Nanobody design against a Clostridiaceae WYL domain-containing protein

The target, possibly one domain of the full protein: MEVLLTPIEVVATFTQDGRISPVRFRILRPDFGNETFFIHQITRRQRQRLGKKLIDIYTCKGRVQDYDRIFELKHEIHSGRWFLYRI

The starting binder, a 121-residue nanobody: QVQLQESGGGLEQPGGSLRLSCATSGVSSSSAKRGWYRQAPGKQRELVATFIYVDETYYADFVEGRFTISRDNAKNTVYLQMNGLRPEDTAVYYCHAFGFGSGRSRFGNYWGQGTQVTVSS

Backbone model:
């Protein structure tokens, strides 16, 4: 997998115990419209601390265009920003 | 069609400097996510520096402030200024582009052929 750090918009659900479950995302393309990618399964959740920043990394299975892929999403908790981290 | 062509590699002494260039075609310079990776013999390819968004950049920790990524959108060119070179910086450096949205371009990673950077020990 290659580290990309591509900004994304994420739709997520929140469980009663406060767990975040990303469901789909899109990569904003400045030239033309957006493409939506669906998350079929979250196989791992990891939390990292970098200084004062908390970062959650989600290992996911889903469809990216015509291919089933494993990919990682990154959520910077303080900023609320999400990234396609690795694919 | 997308094309990436690196230049500016070569042999340098420790503490020296090199400037890598990557000319791109077949992409919009304002929309393409572009960066630099490197691969040393027997190691995995690793991210060196990339644009995250229009003005925002990312540098791997090993860069330690020595490299600077920049671009000239009018020329569709991305640069890597490498200062304070060390023998461990010896690698093939690759230009990278990701996630093209022009026309019916395939979504994915695009790579140049690489340029060798060698720092003598």
């Amino acid at each position: 997998m290659e580290v990309l750090l591509t900004p994304i918009e994420v739709v997520a659900t929140f469980t009663q115990d406060g767990r975040i479950s990303p469901v789909r995302f899109r990569i904003l393309r400045p030239d033309f419209g957006n493409e939506t990618f669906f998350i079929h399964q979250i196989t791992r959740r990891q939390r990292q601390r970098l200084g004062k920043k908390l970062i959650d990394i989600y290992t996911c299975k889903g469809r990216v265009q015509d291919y089933d892929r494993i990919f990682e999403l990154k959520h910077e908790i303080h900023s609320g920003r999400w990234f396609l981290y690795r694919i | 069609q997308v094309q990436l062509q690196e230049s500016g590699g070569g042999l340098e002494q420790p503490g020296g400097s090199l400037r890598l260039s990557c000319a791109t075609s077949g992409v919009s310079s304002s929309s393409a996510k572009r960066g630099w990776y490197r691969q040393a013999p027997g190691k995995q390819r690793e991210l060196v520096a990339t644009f995250i968004y229009v003005d925002e950049t990312y540098y791997a920790d090993f860069v330690e402030g020595r490299f600077t990524i920049s671009r000239d959108n009018a020329k569709n060119t991305v640069y890597l200024q490498m200062n304070g070179l060390r023998p461990e910086d010896t690698a093939v450096y690759y230009c990278h582009a990701f996630g093209f949205g022009s026309g019916r371009s395939r979504f994915g990673n695009y790579w140049g052929q690489g340029t060798q950077v060698t720092v003598s020990s």

The site combines the target's N-terminal stretch, Glu2 to Pro7, with Ile27 to Phe37, Val64 to Asp66 and Arg81 to Ile87. The binder starts with its CDR1, CDR2 and framework against the N-terminal stretch, while CDR3 reaches across to target Ile27, Val64 and Gln65. Numbering is sequential along each chain and follows no antibody scheme. All structures and outcomes here are computed predictions, and none has been measured.

The first mutant is p.Ser102Val + p.Phe107Gln, both in CDR3. Ser102 has no lasting target contact, while Phe107 rests against target Ile27, Val64 and Gln65. As long as this pair is included, the binder is predicted to underperform the running best, here the starting design. No reliable pose emerges. A polar amide may suit those mostly greasy neighbours poorly, but the two changes cannot be separated.

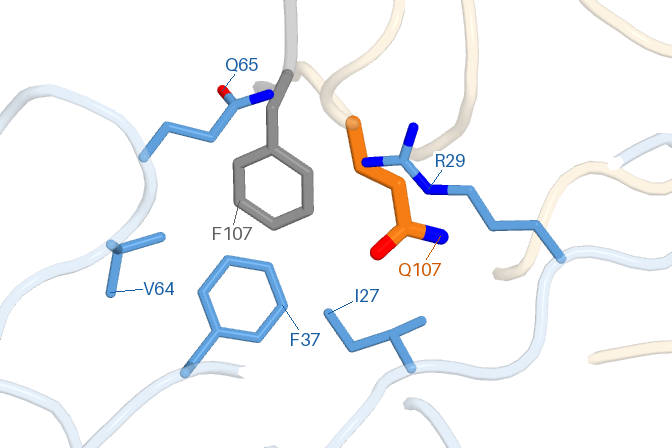
p.Phe107Gln laid onto the earlier pose, with the old side chain gray, the new one orange, and target Ile27, Val64 and Gln65 among the residues in blue. In every panel, a dashed line is a polar contact in that particular model; the description keeps to bonds found in a majority of the models.

The next mutant, p.Arg106Pro, replaces a CDR3 residue with no stable hold on the target. Introducing it decreases predicted affinity, and the binder cannot be placed with confidence. Lost contacts do not explain this, though proline may restrict a backbone shape the loop needs.

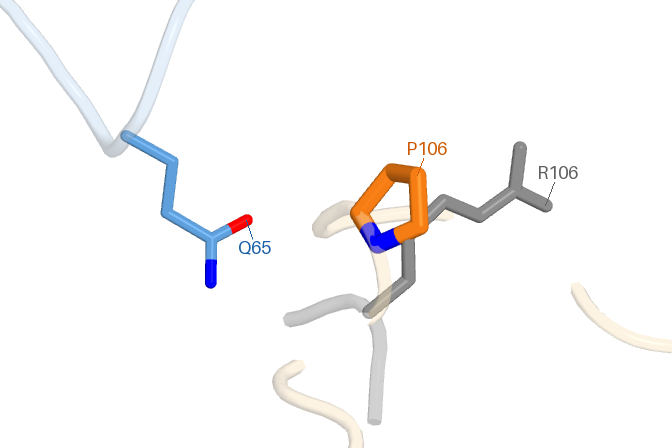
p.Arg106Pro beside target Gln65.

In p.Phe107Leu + p.Asn109Tyr, the changes fall on the ring lying against target Ile27, Val64 and Gln65, and on a CDR3 asparagine that grazes target Leu4. Predicted affinity, with the running best as reference, decreases. The pose is uncertain, and this mutant alone cannot show which change is responsible.

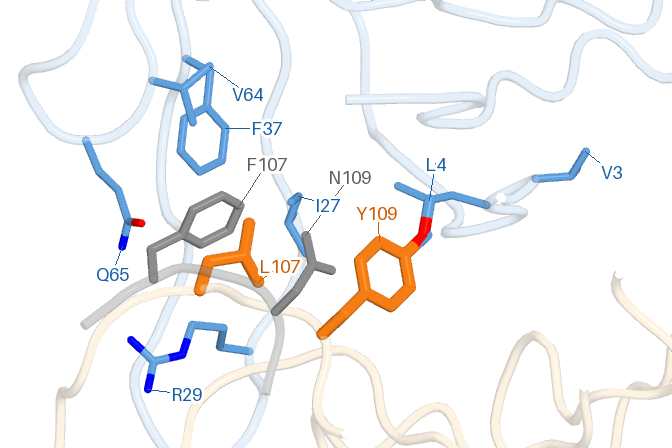
p.Phe107Leu + p.Asn109Tyr with target Leu4, Ile27, Val64 and Gln65.

The mutant p.Tyr58Met + p.Gly99Lys + p.Phe107Val alters CDR2 Tyr58, which lies on target Leu5, CDR3 Gly99, which brushes target Arg29, and Phe107 again. With these included, the binder is expected to underperform the running best. It finds no dependable pose. Lysine near an arginine could be repelled, and the smaller residues could leave gaps, but neither idea is tested alone.

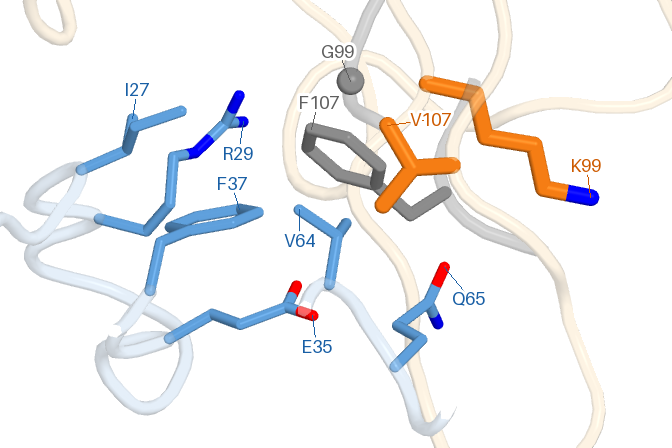
p.Phe107Val and p.Gly99Lys with target Ile27, Arg29, Val64 and Gln65.

Next, p.Phe107Leu stands alone, replacing the ring against target Ile27, Val64 and Gln65. Introducing it increases predicted affinity, and it becomes the running best. Leu107 meets target Phe32 and Phe37, and its backbone hydrogen-bonds to target Gln65 and Arg69. Binder Asn109 also gains a hydrogen bond to the backbone of target Ile87. Leucine probably fits this hydrophobic patch more easily than a rigid ring, and its success points to p.Asn109Tyr as the liability in the earlier pair.

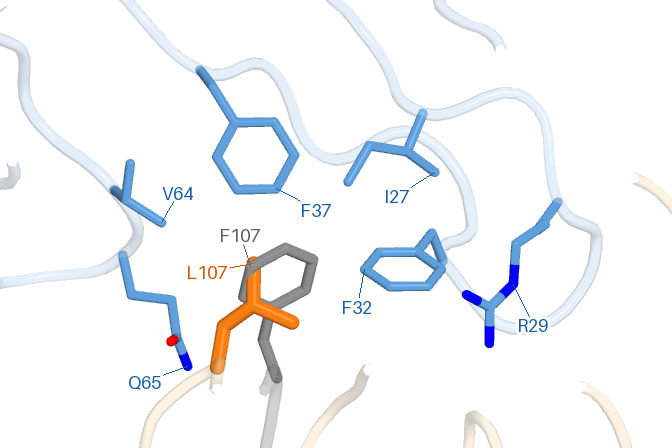
p.Phe107Leu with target Ile27, Phe32, Phe37, Val64 and Gln65.

The mutant p.Ser30Trp + p.Gly108Ala changes a CDR1 and a CDR3 residue, neither in regular contact with the target. Computed affinity falls below that of the running best. Neither new side chain engages the target. Binder Phe100 moves from target Phe32 to Arg29 and Glu35, and the backbone of binder Phe98 loses its hydrogen bond to target Arg29, suggesting an indirect disturbance of CDR3.

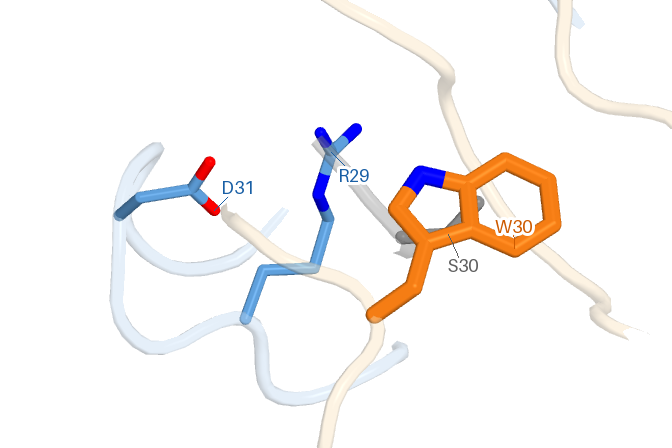
p.Ser30Trp near target Arg29 and Asp31.

In p.Ile52Leu + p.Phe100Tyr + p.Asn109Ser, CDR2 Ile52 starts against target Pro7, CDR3 Phe100 against target Phe32 and Gln65, and Asn109 bonded to the backbone of target Ile87. As long as all three are included, the binder is predicted to outbind the running best, so they are carried forward. The pose shifts. Leu52 meets target Leu5 and Phe83, while Ser109 only skims target Leu4. Tyr100 lies against target Arg29 and Glu35 and hydrogen-bonds to the latter, which phenylalanine's side chain cannot do. Binder Arg106 leaves the like charge of target Arg69 and forms a salt bridge with Asp66, and Leu107 trades target Phe32 for Ile27. Better polar pairing may contribute, but no single change can take the credit.

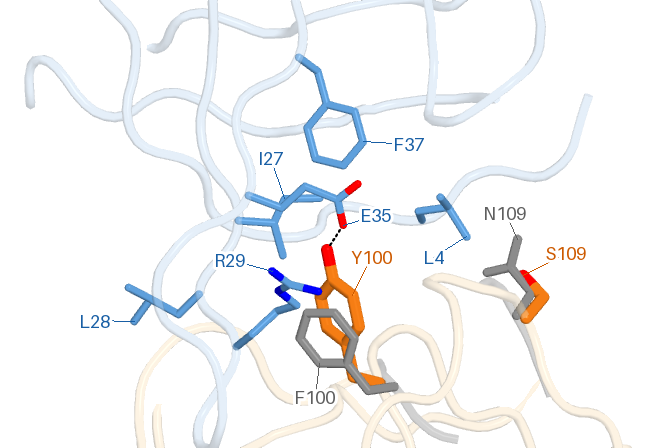
p.Phe100Tyr and p.Asn109Ser with target Leu4, Arg29 and Glu35, the old binder laid onto the new pose.

The mutant p.Leu52Ala + p.Tyr53Trp alters neighbours in CDR2, with Leu52 touching target Leu5 and Phe83, and Tyr53 touching target Pro7. Introducing the pair sharply decreases predicted affinity, leaving no trustworthy pose. Alanine may leave the hydrophobic surface uncovered, or tryptophan may crowd it.

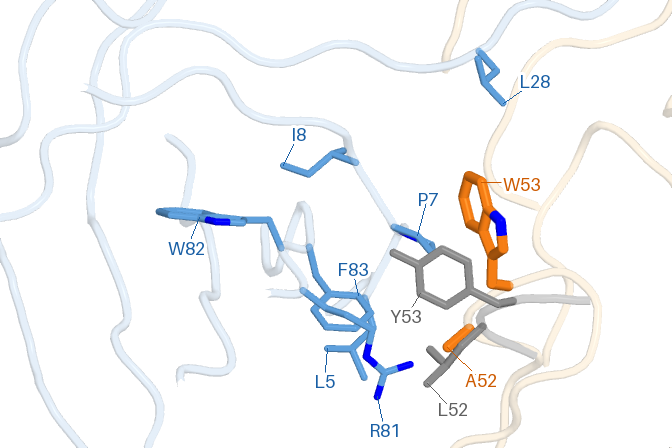
p.Tyr53Trp + p.Leu52Ala laid onto the earlier pose, with target Leu5, Pro7 and Phe83.

In p.Leu52Trp + p.Leu107Tyr, aromatics replace the leucine on target Leu5 and Phe83 and the leucine on target Ile27 and Phe37. Predicted affinity drops far below that of the running best, and the binder's placement is unresolved. Either ring may be too bulky, which would fit the earlier preference for leucine over phenylalanine at 107.

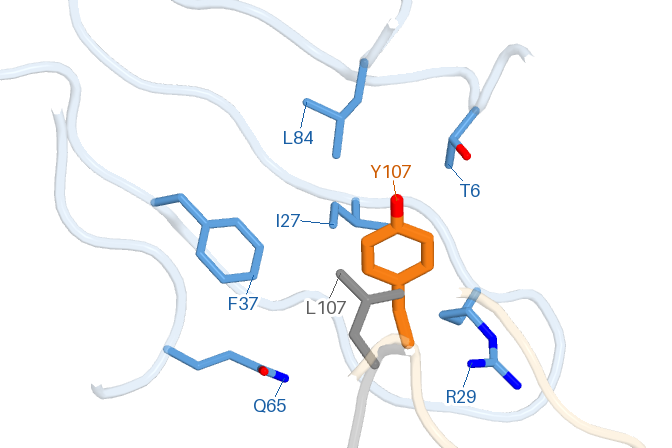
p.Leu107Tyr with target Ile27, Phe37 and Gln65.

The mutant p.Tyr58Trp + p.Arg104Ser changes the CDR2 ring on target Leu5 and a CDR3 arginine leaning on target Phe32. With both included, the binder is expected to outbind the running best, and it takes that place. Trp58 stays on target Leu5, while Ser104 makes no lasting contact. The backbone of binder Ser105 gains a hydrogen bond to target Gln65, and binder Tyr53 leaves target Pro7. The broader ring may cover the leucine better, or dropping the arginine may let CDR3 settle.

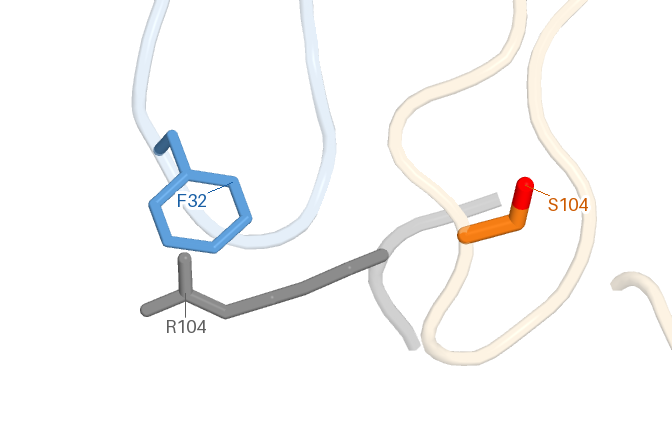
p.Arg104Ser beside target Phe32.

In p.Ala32Ile + p.Ser105Thr, CDR1 Ala32 has no steady target partner, and Ser105 bonds to target Gln65 through its backbone. Introducing the pair increases predicted affinity, giving a new running best. Thr105 keeps that bond and adds contact with target Phe32, plausibly through its extra methyl group. Ile32 stays off the target, yet binder Ser28 now hydrogen-bonds to target Asp31, binder Ser29 meets target Pro30, and Tyr53 regains target Pro7. Isoleucine may help shape CDR1, though its share of the gain is unknown.

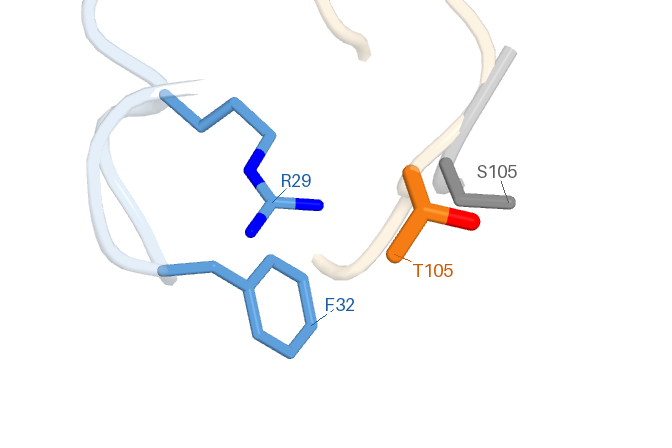
p.Ser105Thr with target Arg29 and Phe32.

The mutant p.Lys33Thr shortens a CDR1 residue that hydrogen-bonds to the backbone of target Leu4 and lies along Thr6 and Pro7. Modelled affinity, against the running best, decreases steeply. Thr33 bonds to target Arg29 instead, while binder Ser28 loses target Asp31, and binder Ser29 and Tyr100 lose target Pro30. Threonine seems too short to do lysine's double job of reaching the backbone and covering the strand beside it.

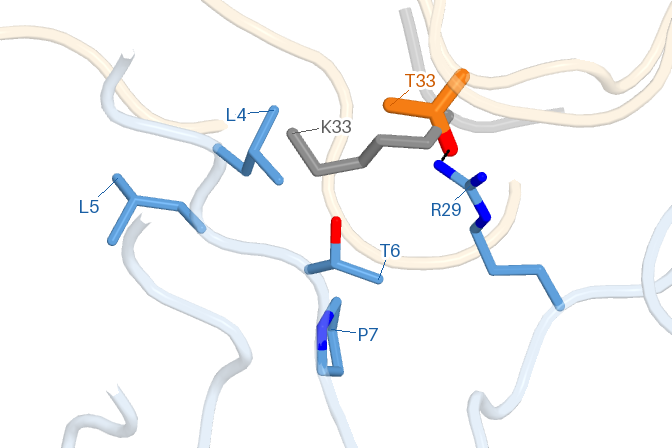
p.Lys33Thr with target Leu4, Thr6, Pro7 and Arg29.

In p.Lys33Thr + p.Tyr100Leu, that change is joined by replacement of the tyrosine that lies along target Leu28, Arg29 and Pro30 and bonds to Glu35. With both included, the binder is predicted to underperform the running best by a wide margin. No credible pose remains. Leucine cannot make the side-chain bond to Glu35, but p.Lys33Thr is so costly alone that this says little about position 100.

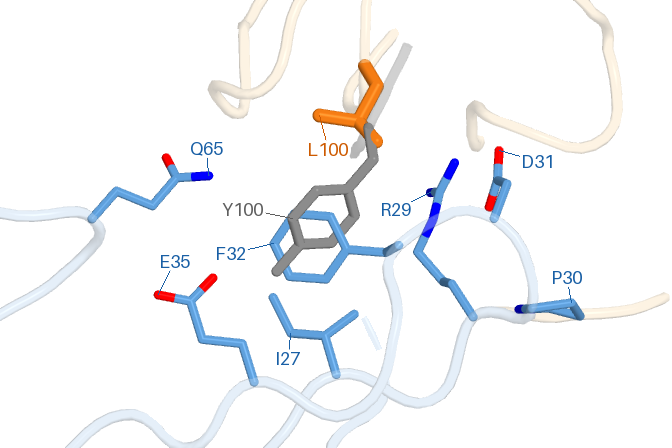
p.Tyr100Leu with target Arg29, Pro30 and Glu35.

The mutant p.Leu52Tyr replaces the leucine now resting on target Leu5. Introducing it greatly decreases predicted affinity. Tyr52 touches target Phe83 instead, binder Lys33 picks up target Leu5, and binder Phe98 loses target Ile87. A mid-sized aliphatic side chain probably fits best here, consistent with the poor showing of the mutants carrying alanine or tryptophan at 52.

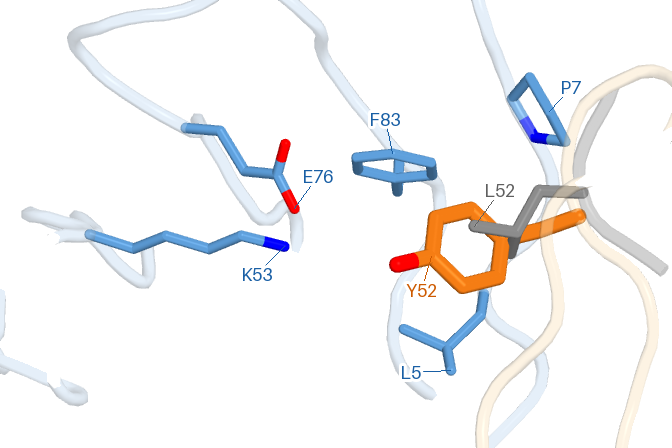
p.Leu52Tyr with target Leu5, Pro7 and Phe83.

The mutant p.Ser102Gly removes a CDR3 side chain that only brushes target Asp31. Predicted affinity, with the running best as reference, decreases. Gly102 has no stable contact, binder Ser28 and the Gly103 backbone lose their bonds to target Asp31, and binder Ser29 leaves target Pro30. Serine may support a loop shape that glycine leaves too loose.

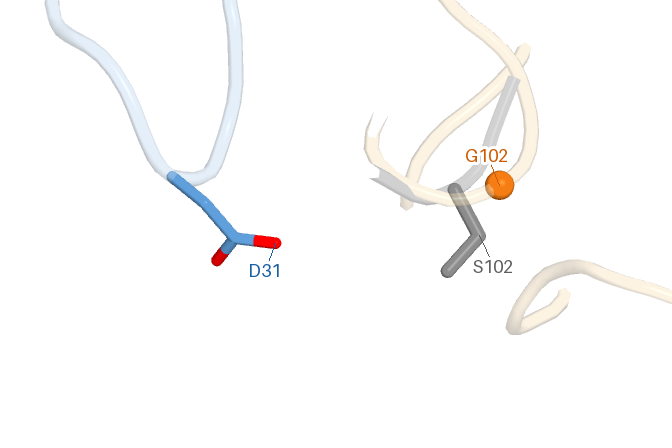
p.Ser102Gly beside target Asp31.

In p.Tyr100Thr + p.Thr105Ala, Tyr100 starts along target Leu28 to Pro30 and bonded to Glu35, while Thr105 touches target Phe32 and bonds to Gln65. As long as this pair is included, the binder is expected to fall far short of the running best. Thr100 meets target Ile27 and Arg29 without the Glu35 bond, and Ala105 disengages. Binder Ser28 and Ser29 lose target Asp31 and Pro30, and Tyr53 moves from target Pro7 to Leu28. The smaller side chains likely weaken the hold on this target loop, in unknown proportions.

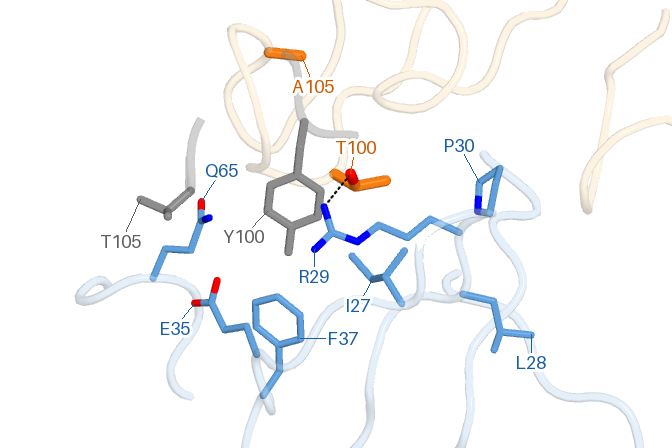
p.Tyr100Thr + p.Thr105Ala with target Ile27, Arg29, Pro30, Glu35 and Gln65.

The overall best carries p.Ala32Ile + p.Ile52Leu + p.Tyr58Trp + p.Phe100Tyr + p.Arg104Ser + p.Ser105Thr + p.Phe107Leu + p.Asn109Ser. It is predicted to bind far better than the start, with a confidently modelled interface.

Its sequence: QVQLQESGGGLEQPGGSLRLSCATSGVSSSSIKRGWYRQAPGKQRELVATFLYVDETWYADFVEGRFTISRDNAKNTVYLQMNGLRPEDTAVYYCHAFGYGSGSTRLGSYWGQGTQVTVSS

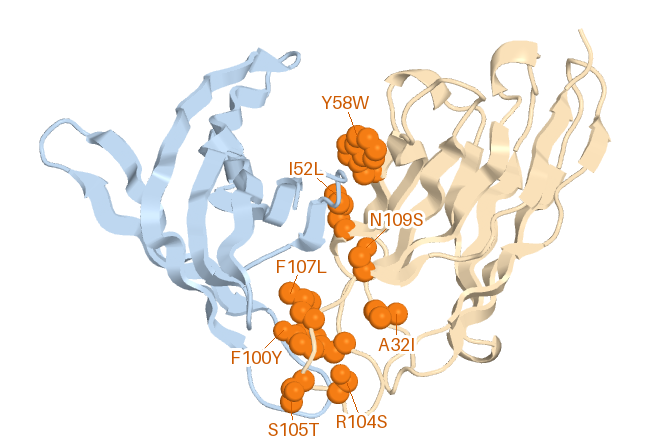
The whole final complex, with the target pale blue, the binder pale orange, and side chains that differ from the start as orange spheres.

Along the target's N-terminal stretch, the predictions favor the long side chain of binder Lys33 reaching the Leu4 backbone, and the aliphatic Leu52 and aromatic Trp58 covering target Leu5. Binder Tyr53 lies on target Pro7, Arg81 and Phe83. Other contacts are present but never tested by substitution: binder Phe98 on target Leu4, Thr6, Leu84 and Ile87, binder Tyr37 and Leu47 at target Val3, and salt bridges from binder Arg45 to target Glu2 and from binder Glu56 to target Arg81.

In CDR3, they favor Leu107 against target Ile27 and Phe37, with Ser102 beside target Asp31 and Arg106 facing target Asp66. Tyr100, whose ring covers target Leu28 to Pro30 while it bonds to Glu35, and Thr105 on target Phe32 also belong to the favored design, although each arrived with other changes. The predictions argue against shortening Lys33 to threonine, aromatics at 52 or 107, tyrosine at 109, shrinking 100 and 105 together, and putting glycine at 102 or proline at 106, where a residue with little direct contact can still matter.